Interviewer: How does a small helical protein grip a surface where leucine, methionine and aromatic side chains lie among charges and exposed backbone? That is the problem posed by this site on an acylphosphatase from Rhodobacterales.

The target is: MQVTEEFVLEGKLGSADLSPWLLRHAGKLGLAIALRVQTDERLEMTLSGAPDLLDAMEMGCLLGPYDIWVDSVARIRSGCRNGG

The starting minibinder is: SKDIEKFKEVLEKAQAEENPTNVLAAVVRLLKELREDKKLRKRFVKTFREEYKEVENGKFKSPEDFLKKMAKLYVKALKEVIEELEEEEKEAQ

A model of the two together, with the target as the first chain:
């Protein structure tokens, strides 16, 4: 089953290594990834794939490269079929 | 102390798990609980990142293969952090 989620990272994210690291990590997990917004304190991206692999990606975000510190990862699932 | 006991609890649960996703979930919960203790969180992250270097450039047959190897690295990192913290407490006394 494939789902799409928005990931919002907040923290100290001002490193040129962060985006390439995220793309490589998602690639190893077989996830589709699109980076949407990136600032020194916030990064928004769209990820698609198996739910278990998205859980693994959350862990990757919390680890990240050495130059960053992630305070939080918020996940917003965009597949609500029974909205309102 | 109490933080060491928390790491040991996660390690015991992780060692009993055959499903790498459950190992990852336990470690994510631990890292979120350590948000206010940046020293402990940094220690685990540093240890894991060093272990991750050995697999970062490796080839994996599948995402599941990658997850299995990551779960093993998480367990190894948990053991190393526990050992370091216990040694430091003994030396500080």

Designer: Its second, third and fourth helices cover the target's L29, M59 and L63, with polar contacts around them. All the structures and outcomes here are model predictions, untested by experiment.

Interviewer: Take K53→Y/F66→L in the binder. How does that candidate fare?

Designer: It is predicted to be tolerated, with no real change. Tyrosine rests against target Y66 as lysine does, while leucine keeps target K28 and L29 but gives up H25. The starting sequence remains the working design.

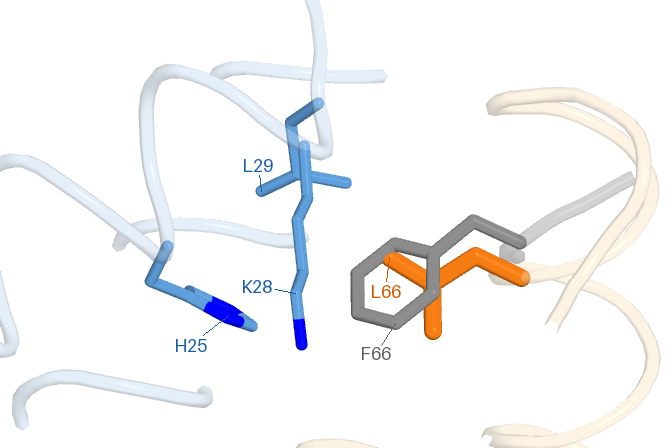
F66→L near target H25, K28 and L29, with the old side chain gray, the new one orange and target residues blue. Only one of the repeated predictions is pictured each time, with dashes for its possible hydrogen bonds; a bond that most other predictions lack is treated as absent in the text.

Interviewer: And E50→Q, in the third helix?

Designer: This too is predicted to be tolerated, and is left behind. Neither side chain touches the target steadily, which may be why removing the charge matters little.

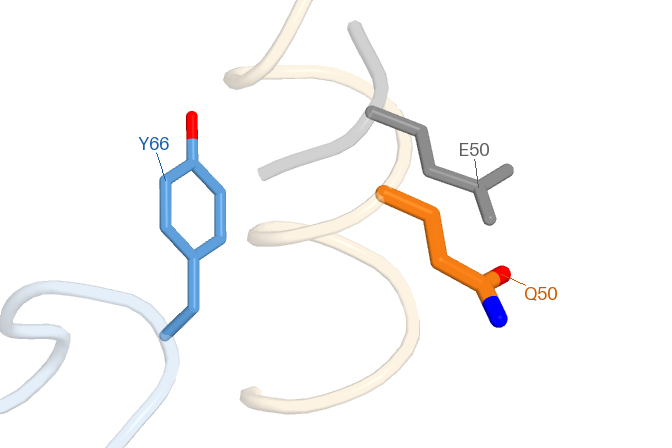
E50→Q, shown with target Y66.

Interviewer: What about Y52→T, along the same helix?

Designer: That substitution is predicted to be advantageous and enters the working design. The tyrosine's hydrogen bond to target H25 disappears, but binder E56 now bonds to H25, lies against target W21 and forms a salt bridge with target K28. Removing the ring plausibly makes room for the glutamate.

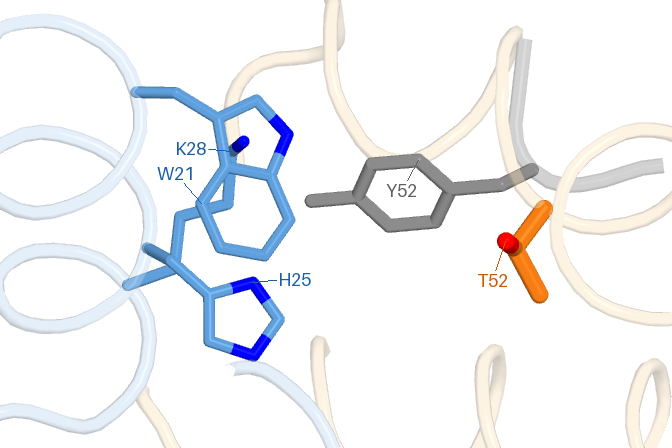
Y52→T, with target W21, H25 and K28.

Interviewer: How does R49→G/P63→M/F66→Y do?

Designer: It is predicted to be severely damaging, leaving no reliable placement on the target. In the working design, R49 hydrogen-bonds to the target backbone at L63, G64, P65 and I68, which glycine has no side chain to reach. But binder P63 and F66 both cover target L29, so the blame cannot be assigned.

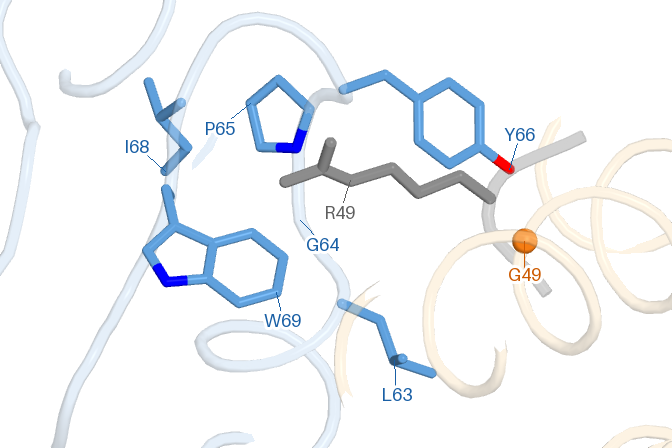
R49→G beside target L63, G64, P65, Y66, I68 and W69.

Interviewer: Suppose N57→Y, at the end of the third helix.

Designer: The prediction is again severely damaging, with no dependable bound arrangement. The asparagine only grazes target K28, so its contacts don't explain this.

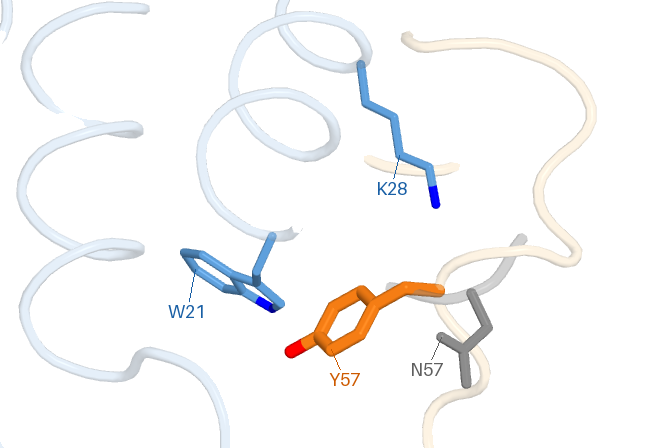
N57→Y, with target W21 and K28.

Interviewer: What does R49→L do alone?

Designer: It is predicted to be highly damaging. Leucine still touches target Y66 but cannot hydrogen-bond to the loop backbone, and the binder's second helix loses contacts with target D52, M59 and L62. I infer that a long hydrogen-bond donor here anchors the wider interface.

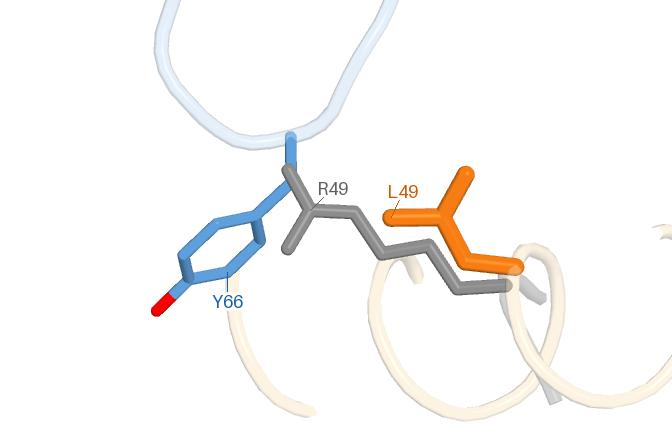
R49→L near target Y66, with the old binder laid onto the new pose.

Interviewer: And M70→R, in the fourth helix?

Designer: That one is predicted to be damaging, although arginine presses against target H25 where methionine only brushes it. Partly burying a charge may cost more than the contact earns.

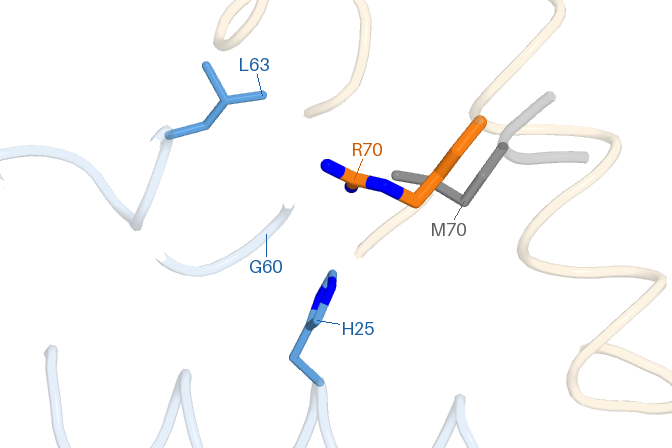
M70→R, with target H25, G60 and L63.

Interviewer: Consider L31→M/P63→Y/F66→E.

Designer: Together they are predicted to be severely damaging, and no convincing complex forms. Binder L31 normally covers target M59 and L62, while P63 and F66 meet target L29. A bulky ring and a carboxylate may fit that nonpolar spot poorly, but no substitution is isolated.

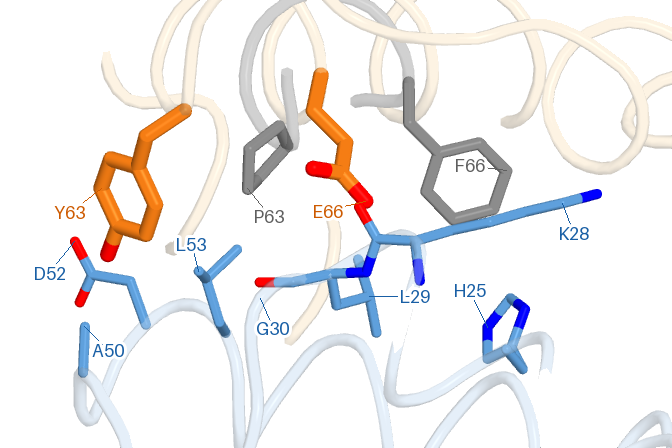
P63→Y/F66→E, with target H25, K28, L29, G30, A50, D52 and L53.

Interviewer: What happens with G58→Y, in a binder loop?

Designer: It is predicted to be tolerated, with no net gain, so glycine stays. Either residue just skims target K28. The backbone of binder V55 gains a hydrogen bond to that lysine, while binder E56 loses its salt bridge and its bond to target H25, perhaps an even trade.

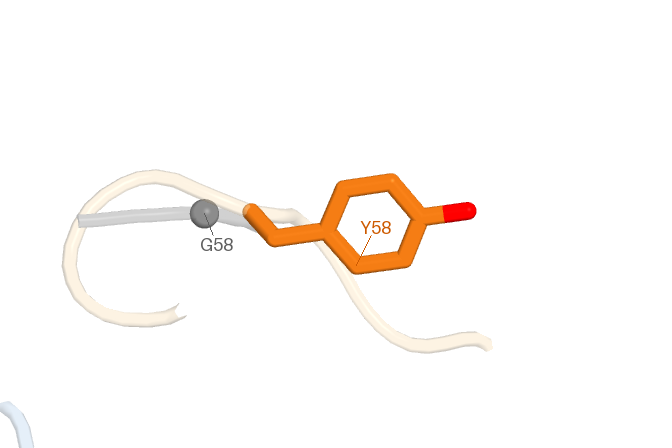
G58→Y, with no target residue close enough to be drawn.

Interviewer: How about V28→T, in the second helix?

Designer: This is predicted to be strongly advantageous and joins the working design. Both side chains lie against target M59, so the contacts don't explain the gain. Threonine is similar in shape but carries a hydroxyl, which might suit the nearby acidic target residues D55 and E58.

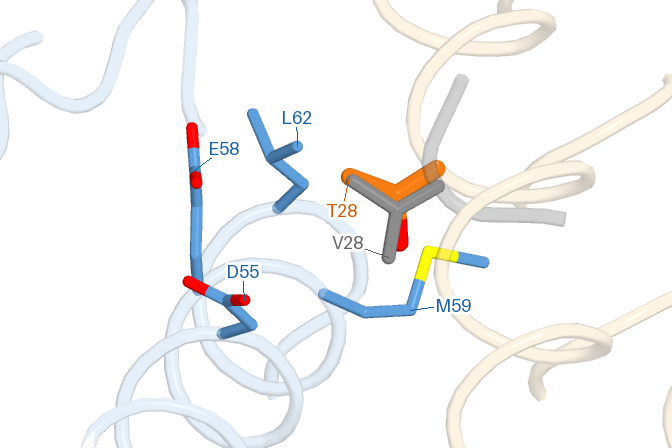
V28→T among target D55, E58, M59 and L62.

Interviewer: And R49→K/F66→A?

Designer: The pair is predicted to be damaging. Lysine keeps backbone hydrogen bonds to target L63, P65 and I68, though not G64 or Y66. Alanine loses target H25 and scarcely reaches K28 and L29. Either change could contribute.

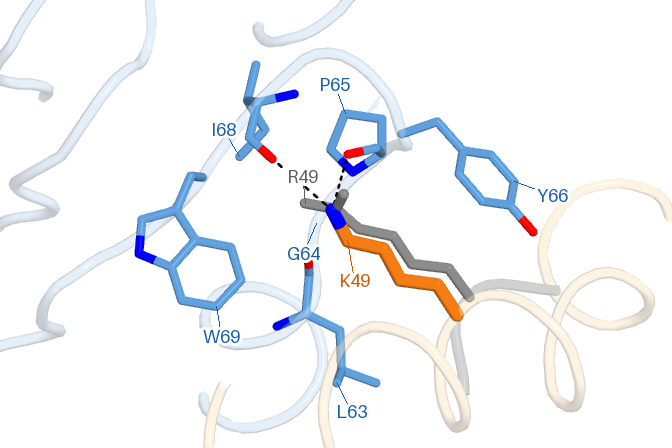
R49→K beside target L63, G64, P65, Y66, I68 and W69.

Interviewer: What of T28→V/G58→K?

Designer: Heavily damaging is the prediction. Valine still meets target M59 and the new lysine hardly reaches target K28, while binder K32 loses target L62 and binder E50 loses a hydrogen bond to target Y66. Undoing the threonine is the likely cause, given its earlier effect, though the lysine may add to it.

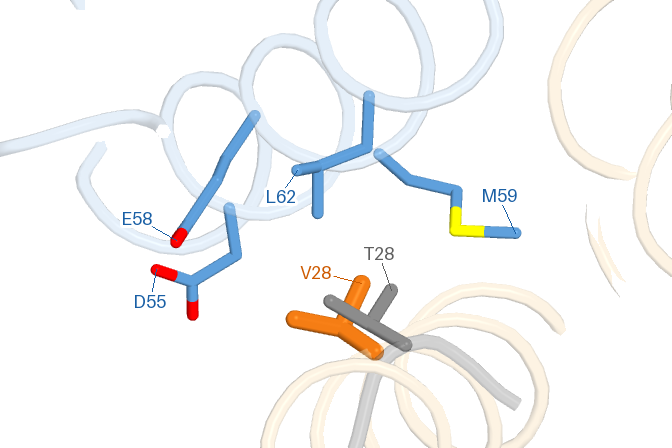
T28→V among target D55, E58, M59 and L62.

Interviewer: Take K53→W, in the third helix.

Designer: It is predicted to be damaging. Tryptophan makes fuller contact with target Y66, but binder E50 loses its bond to that tyrosine and binder V27 leaves target M59. The large ring may nudge the binder out of position.

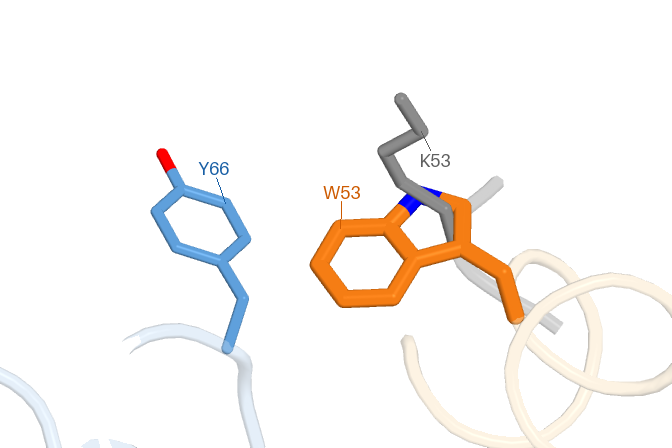
K53→W next to target Y66.

Interviewer: And R35→Y, in the second helix?

Designer: This is also predicted to be damaging. Arginine lightly touches target D71 and S72, whereas tyrosine settles against target L62 and S72. Losing a positive charge near the aspartate might outweigh the added packing.

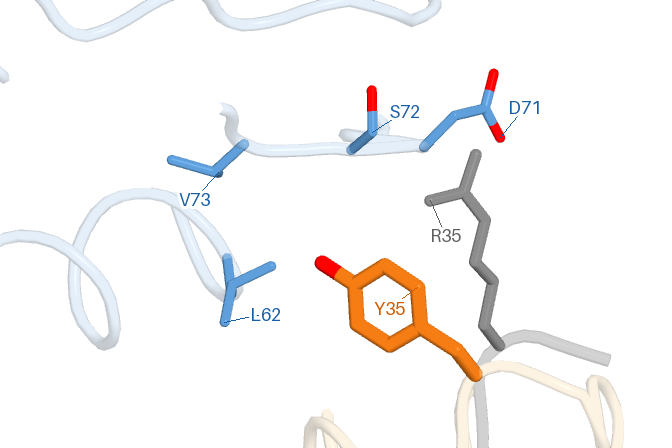
R35→Y, with target L62, D71, S72 and V73.

Interviewer: How does E36→G/F48→L/R49→K fare?

Designer: The combination is predicted to be advantageous and becomes the working design. Binder position 36, in a loop, has no lasting target contact either way. Leucine keeps target L63 but loses M59, and lysine still bonds to the target backbone at L63, P65 and I68. Other contacts with target M59, L62 and W69 lapse, so the contacts don't account for the gain. Lysine is evidently workable, which casts suspicion on F66→A in the earlier pair.

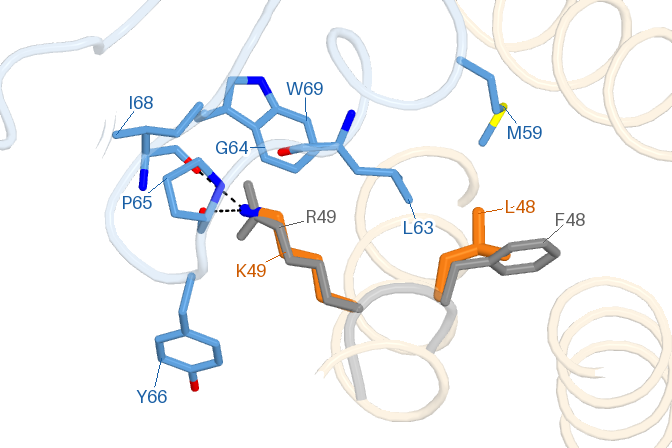
R49→K and F48→L, with target M59, L63, G64, P65, Y66, I68 and W69.

Interviewer: What about V45→S/L67→A?

Designer: That candidate is predicted to be severely damaging. Binder V45 covers target L63 and W69, whereas serine only brushes L63, and alanine loses the leucine's hold on target L29. Binder K32 and R41 regain contacts, but these apparently cannot make up for the lost hydrophobic packing.

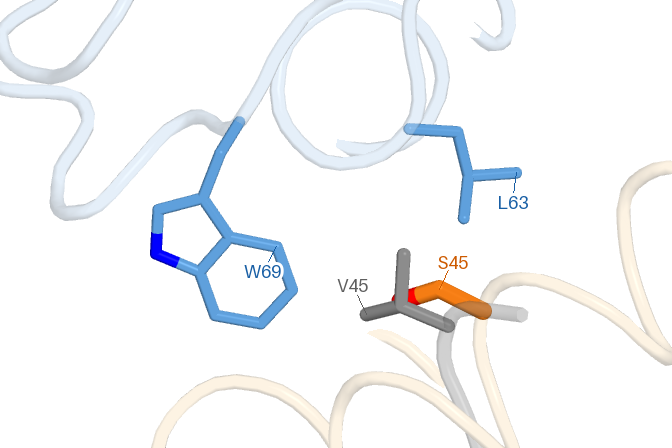
V45→S near target L63 and W69.

Interviewer: And L24→I/K42→R?

Designer: These are predicted to be advantageous and are carried forward. In the second helix, isoleucine keeps target A56 and adds M59; in the third, arginine lies against target W69 as lysine does. Binder T28 and L48 regain target M59, and binder K32 regains target L62. A snugger fit around the methionine is plausible, but neither substitution can take sole credit.

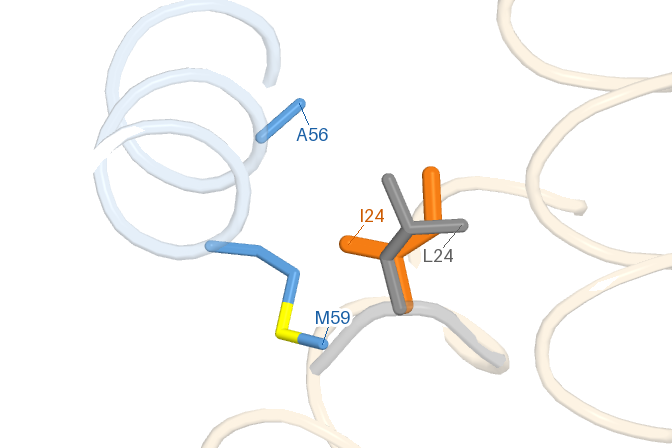
L24→I beside target A56 and M59.

Interviewer: Which design is best overall?

Designer: That one, combining L24→I/V28→T/E36→G/K42→R/F48→L/R49→K/Y52→T. It is predicted to be strongly advantageous over the start, with a confidently modelled interface.

Its sequence is: SKDIEKFKEVLEKAQAEENPTNVIAAVTRLLKELRGDKKLRRRFVKTLKEETKEVENGKFKSPEDFLKKMAKLYVKALKEVIEELEEEEKEAQ

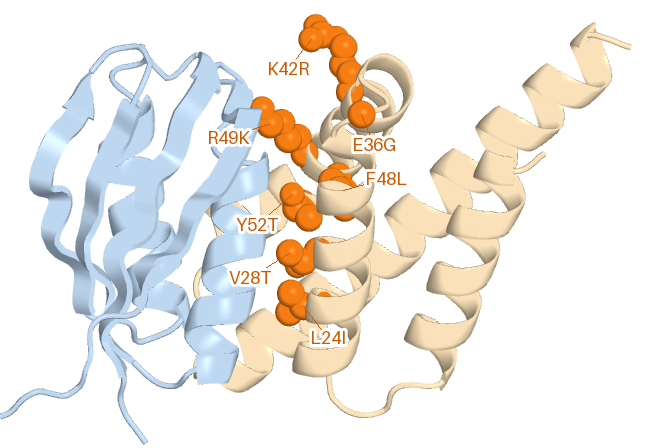
The whole final complex, with the target pale blue, the binder pale orange and side chains that differ from the start as orange spheres.

Interviewer: So what does this target want from a binder?

Designer: The predictions favor nonpolar cover for target M59 and L63, from binder I24, V27, L31, V45 and L48, with threonine rather than valine at 28. Over target L29, they favor keeping binder P63, L67 and a sizeable hydrophobic residue at 66. Binder position 49 needs a long donor, arginine or lysine, for the target's loop backbone. A small residue at binder 52 appears to let E56 engage target H25 and K28, while binder K32 pairs with target E58 and R42 rests on target W69.

They disfavor leucine at binder 49, arginine at 70, and shrinking 45 and 67 together. Nor is extra aromatic bulk at the rim rewarded: tyrosine at binder 35 or 57 and tryptophan at 53 are all predicted to be damaging.